The target is the bacterial SsrA-binding protein.

Target sequence: MVRKNNNNKATENRKARHLYNILETHEAGIALKGTEVKSLRAGKANLQDAYARVEKGELLLYNMHISPYEQGNMFNHEPKRERKLLMHKQEINRLMGQTQEKGLTLVPLKVYFKAGKAKVALAVAKGKQLHDKRRTLAEKDAKRQMERALKDQQYR

Starting nanobody, numbered sequentially along the chain: QVQLQESGGGLVQPGGSLRLSCAASGFTLSSGNSYWVRQAPEKGLEWVSTIFRVEGQKYYKDSVKGRFTVSRDNAKNTLYLQMNSLKPEDAAQYYCAKEVYEYTSDPFDLEVKDYRGQGTQVTVSS

All structures and binding outcomes here are predictions from modelled interfaces, not measurements.

## Mutant 1: N33E and E99D

What do N33E and E99D do to the starting nanobody? Predicted affinity decreases. In the parent, the best design so far, binder N33 hydrogen-bonds to the backbone of target E82, and binder E99 forms salt bridges with target K33 and R81. The mutant cannot be placed reliably, and neither substitution can be blamed alone.

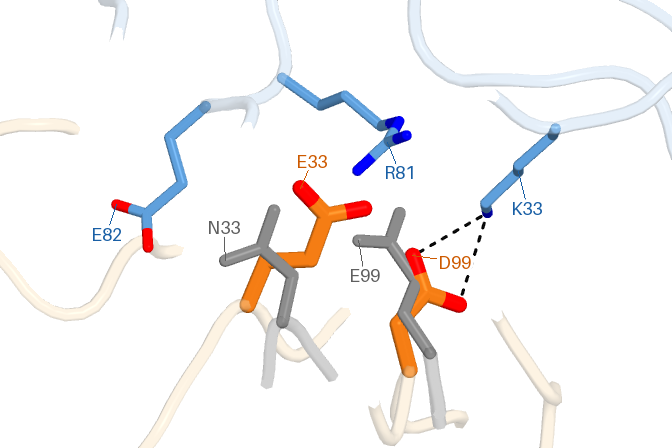
N33E and E99D are shown with old side chains in gray, new ones in orange and target K33, R81 and E82 in blue. Each close-up shows one of several predicted models, with close polar atoms joined by dashes; some don't hold up in repeat predictions, and the text doesn't count them.

## Mutant 2: F108N and V112W

How do F108N and V112W fare in CDR3? The predicted effect is negative. The parent's F108 rests against target L86, M87 and H88, while its V112 fits against target A31, L32 and K33, pairing backbones with L32. Lost packing or added bulk could explain why no dependable pose emerges.

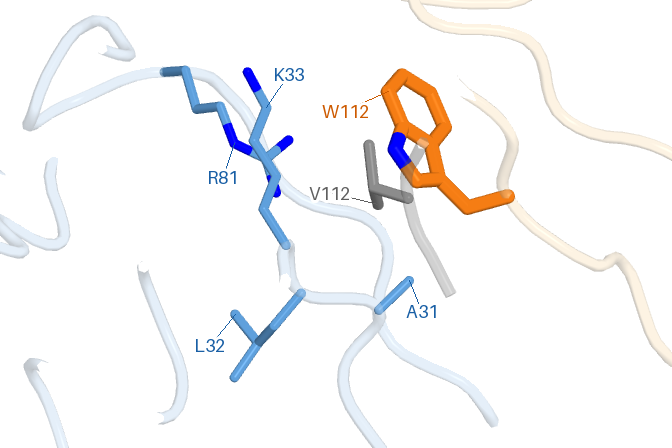
V112W is overlaid on the parent's pose beside target A31, L32, K33 and R81.

## Mutant 3: D109Y

What happens with D109Y in CDR3? Predicted affinity increases. The salt bridge to target K117 goes, but tyrosine still packs against that lysine, and binder W47 gains contact with target F75. An aromatic ring may suit the long lysine side chain. This mutant becomes the parent.

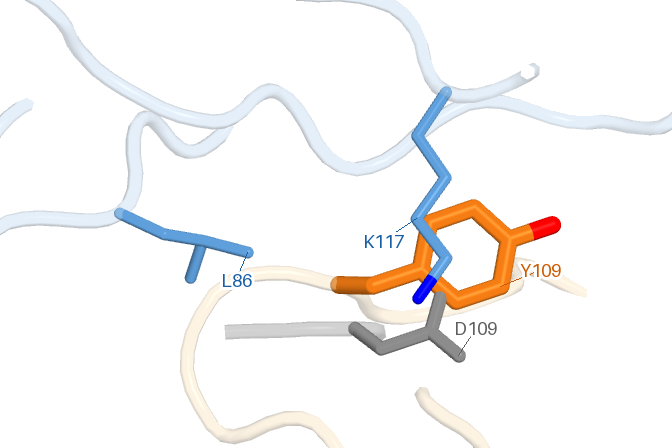
D109Y is shown with target L86 and K117.

## Mutant 4: V54N

Does V54N in CDR2 make a difference? Its predicted effect is negative. Valine lies against target E55 and L60, whereas asparagine finds no lasting partner, and binder D114 stops packing against target K33. In this pose, the small nonpolar contact seems useful.

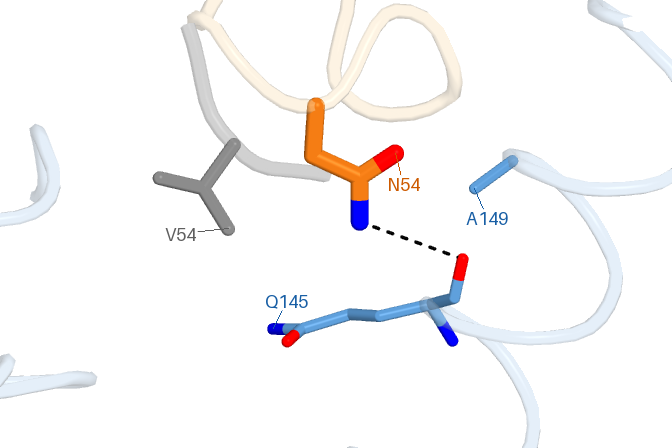
V54N is shown with target Q145 and A149, with the parent overlaid on the mutant's pose.

## Mutant 5: Y109I

What follows when Y109I replaces the ring with a branched side chain? Predicted affinity decreases sharply, and the model finds no convincing placement. Tyrosine can lay a flat face against target K117, and the original aspartate can pair with its charge. Isoleucine does neither, which may explain the loss.

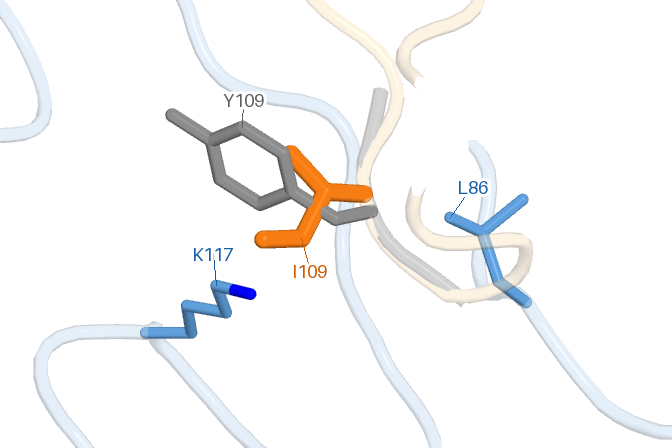
Y109I appears beside target L86 and K117.

## Mutant 6: F52N and Y109I

How does Y109I behave alongside F52N? The predicted effect is strongly negative. The binder gives up the F52 ring against target R81 and E82 and the Y109 ring against target K117, and its pose becomes uncertain. Y109I is already costly alone, so this says little about F52N.

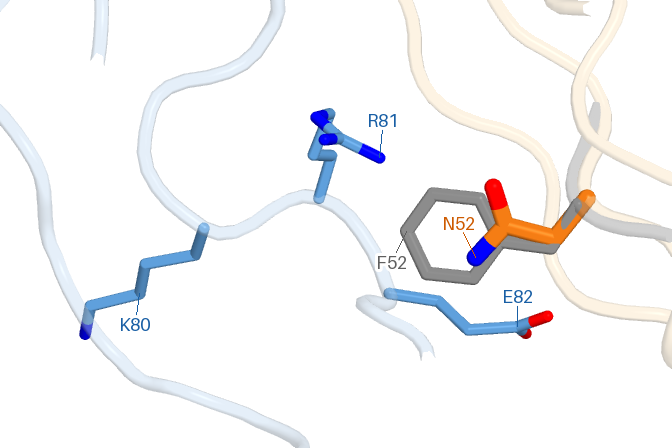
F52N is overlaid on the parent's pose near target K80, R81 and E82.

## Mutant 7: D114S

What does D114S do in CDR3? Predicted affinity decreases steeply. The parent's D114 packs against target K33 and forms a salt bridge with it, while the mutant has no reliable pose. Serine is short and neutral, so the missing charge pair is a likely cause.

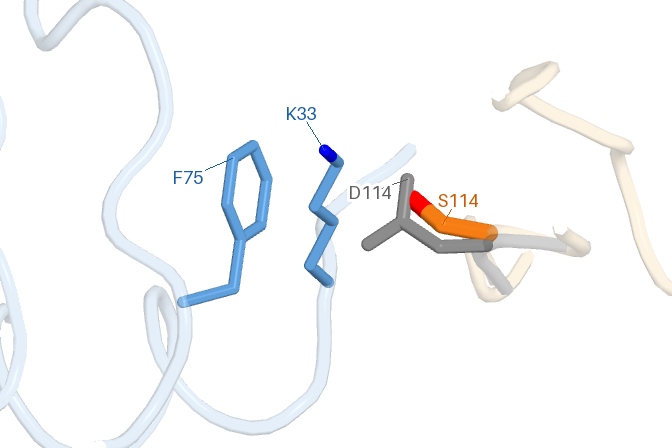
D114S is overlaid on the parent's pose beside target K33 and F75.

## Mutant 8: E99F and Y109G

What comes of combining E99F with Y109G? The pair has a large negative predicted effect. Phenylalanine cannot make the salt bridges from binder E99 to target K33 and R81, and glycine has no side chain to offer target K117. Either loss could matter, and there is no trustworthy pose to inspect.

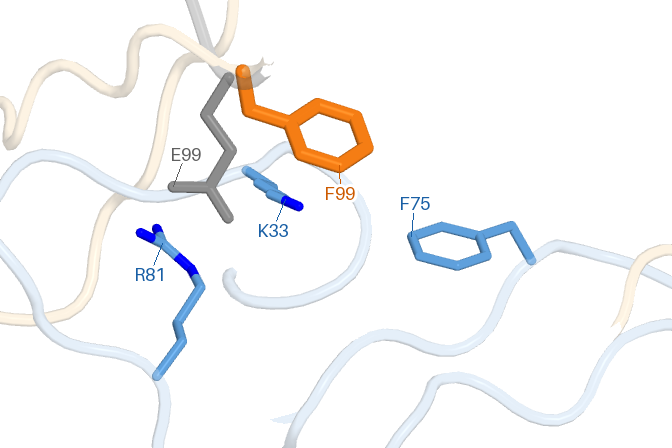
E99F is overlaid on the parent's pose among target K33, F75 and R81.

## Mutant 9: F52A and E99D

How does the parent respond to F52A and E99D? Predicted affinity decreases greatly, leaving no clear binding mode. Alanine removes the ring that meets target R81 and E82, while aspartate keeps the charge facing target K33 and R81 but shortens its reach. Both mutants carrying E99D lose ground, hinting that length matters, though neither isolates it.

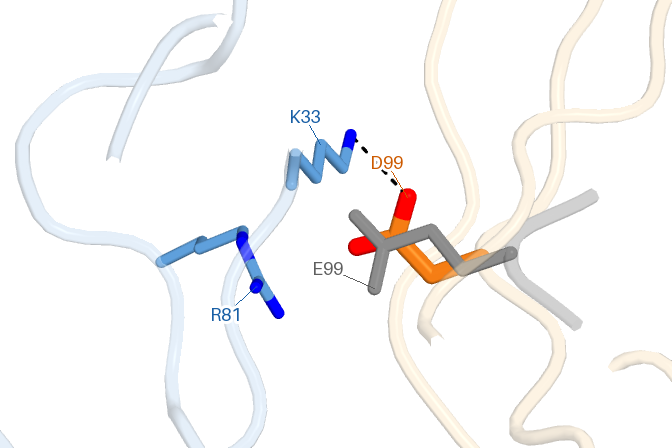
E99D is shown with target K33 and R81.

## Mutant 10: F52G and F108N

What if F52G and F108N are made together? The predicted effect is negative. Binder G52 only grazes target E82, and binder N108 brushes target G29, L86 and K119, where both rings used to pack. The pose shifts and binder L110 gains target K84, but binder V112 loses its backbone bond to target L32, and binder D114 its packing against target K33. The cost may therefore extend beyond the substituted sites.

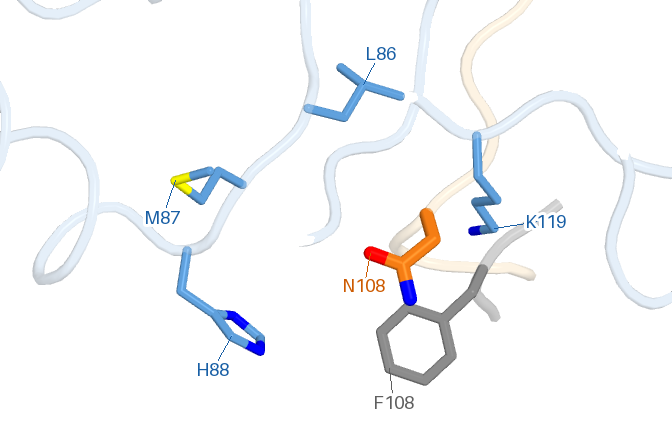
F108N appears with target L86, M87, H88 and K119.

## Mutant 11: L110A

What does L110A do in CDR3? The predicted effect is positive. Leucine packs against target A31 and L86, whereas alanine only skims these and target I30 and L32. The binder shifts: its Y103 gains a hydrogen bond to target K84, and its R116 replaces its W47 against target F75. The smaller side chain may let the loop settle more favorably. L110A joins D109Y in the parent.

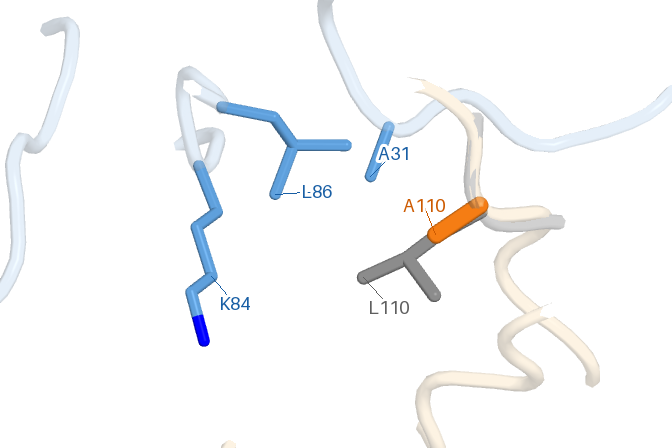
L110A is shown beside target A31, K84 and L86.

## Mutant 12: G32A

Does G32A in CDR1 make a difference? Predicted affinity stays about the same. Neither glycine nor alanine holds a contact with the target here. Binder F52 and E99 stop packing against target R81, at no evident cost, and the parent is kept.

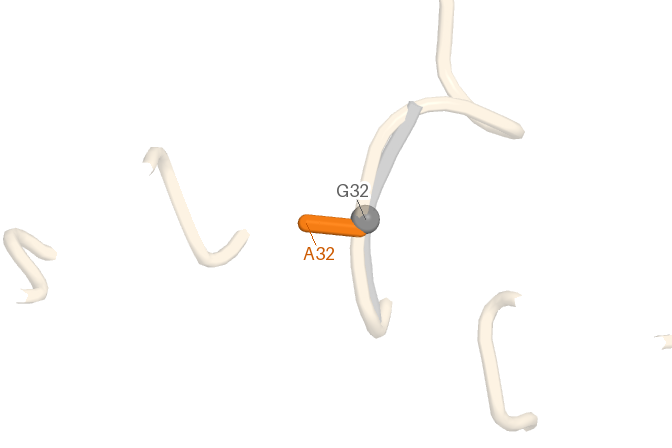
G32A is shown with the parent overlaid on the mutant's pose and no target residue near enough to draw.

## Mutant 13: F108T

How does F108T fare? The predicted effect is roughly neutral. Packing against target M87 and H88 gives way to a hydrogen bond with target K119. Binder P107 picks up target H88, while binder L45 leaves target M74. These exchanges appear to balance, and the parent keeps F108.

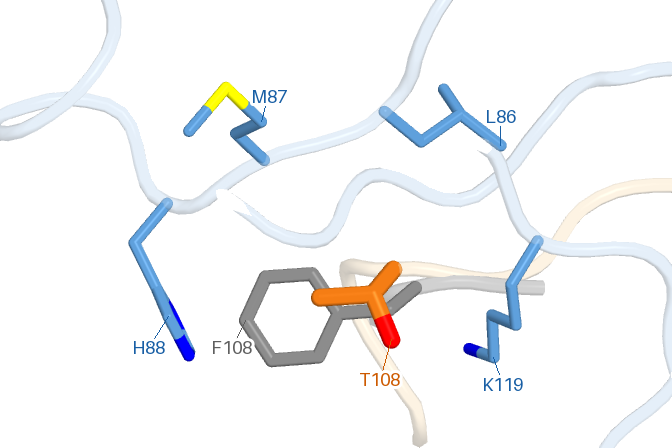
F108T appears with target L86, M87, H88 and K119.

## Mutant 14: F52G and V54N

What happens when F52G and V54N meet in CDR2? Predicted affinity increases. The parent's F52 packs against target R81, but its V54 now only grazes target E55 and E82. Both new residues merely brush target E82. As the pose shifts, binder Q57 meets target Y62, and binder Y59 packs against target E78 and hydrogen-bonds to the backbone of target K80, while binder L45 loses target M74.

The gain probably comes from these new neighboring contacts, and valine has less packing to lose than in mutant 4. Neither substitution can take the credit alone, and both enter the parent.

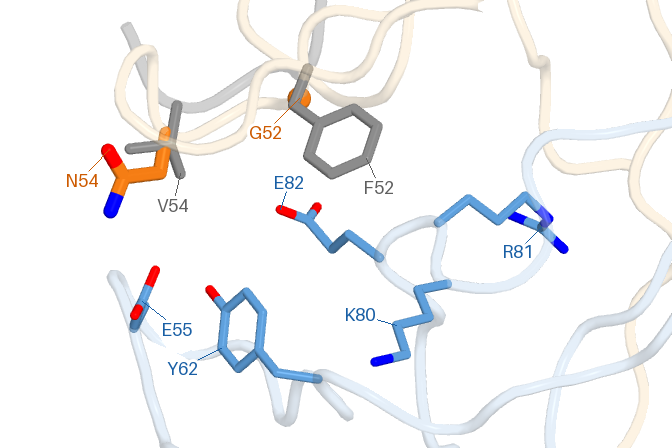
F52G and V54N are shown with target E55, Y62, K80, R81 and E82.

## Mutant 15: N33Y

What does N33Y bring to CDR1? Predicted affinity is essentially unchanged. Asparagine bonds to the backbone of target E82; tyrosine also hydrogen-bonds to E82, and packs against it and target R81. Binder Y35 and Q57 gain hydrogen bonds to target K33 and E82 respectively, and binder L45 moves from target F75 to M74. Binder W47 and Q57 lose their packing against target E78 and Y62, perhaps offsetting the gains. The parent keeps N33.

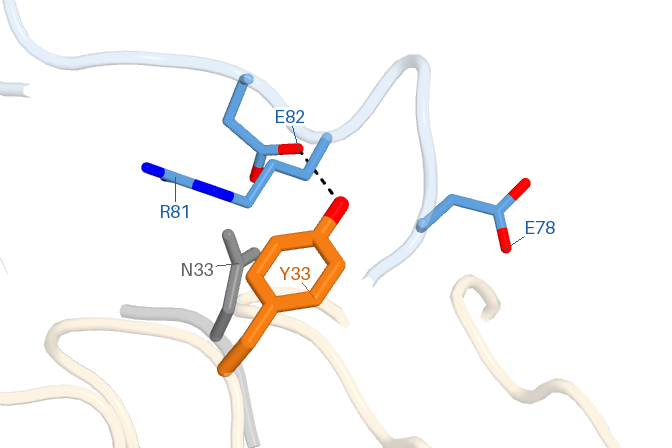
N33Y appears beside target E78, R81 and E82.

## Mutant 16: N33A

And what about N33A? Here the predicted effect is negative. Alanine loses the hydrogen bond to the backbone of target E82, and binder Q57 and Y59 lose contacts with target Y62, E78 and K80. That bond may help hold nearby CDR2 against the target.

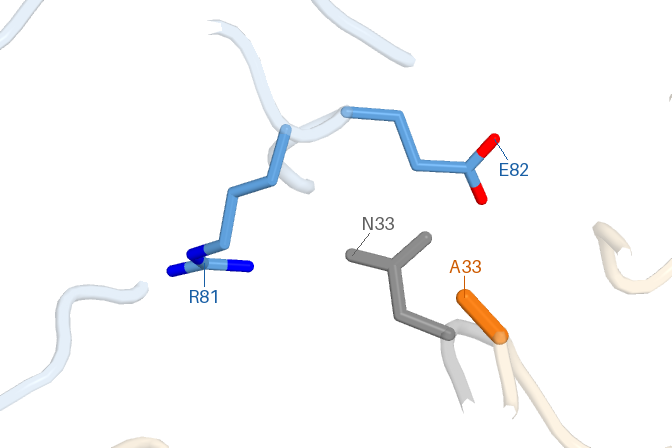
N33A is shown with target R81 and E82.

## Mutant 17: E99R

How does the parent respond to E99R? Predicted affinity decreases sharply, and no credible pose is found. Glutamate pairs with target K33 and R81, whereas arginine would bring a third positive charge among them. Lost salt bridges and repulsion are the likely reasons.

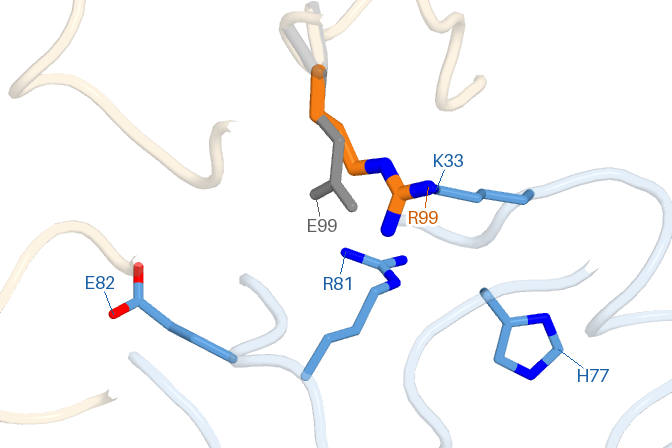
E99R is overlaid on the parent's pose among target K33, H77, R81 and E82.

## The resulting design

The best design is mutant 14, carrying F52G, V54N, D109Y and L110A. Its predicted affinity is far above that of the starting nanobody, though its interface is modelled with only moderate confidence.

Final sequence: QVQLQESGGGLVQPGGSLRLSCAASGFTLSSGNSYWVRQAPEKGLEWVSTIGRNEGQKYYKDSVKGRFTVSRDNAKNTLYLQMNSLKPEDAAQYYCAKEVYEYTSDPFYAEVKDYRGQGTQVTVSS

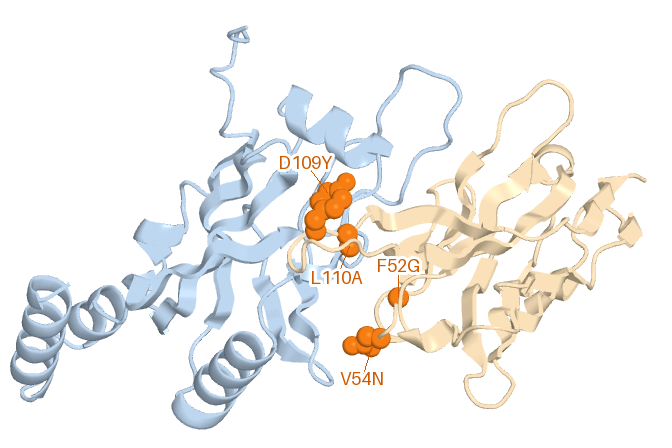
The whole complex shows the target in pale blue and the binder in pale orange, with side chains that differ from the start as orange spheres.

The predictions favor acidic side chains facing the target's basic ones: binder E99 against target K33 and R81, and binder D114 against K33. They favor tyrosine at binder position 109 beside target K117, alanine over leucine at 110, and a side chain at 33 that hydrogen-bonds to target E82, as asparagine and tyrosine do. Binder position 108 accepts phenylalanine against target L86, M87 and H88, or threonine bonded to target K119. Binder V112 keeps its backbone pairing with target L32, and G52 with N54 is favored as a pair in the parent carrying A110.

The same predictions argue against removing or reversing those acidic charges, and against isoleucine at binder position 109 or alanine at 33. Aspartate at 99, asparagine at 108 and tryptophan at 112 also look unfavorable in the binder, though each is seen only in combination with another substitution.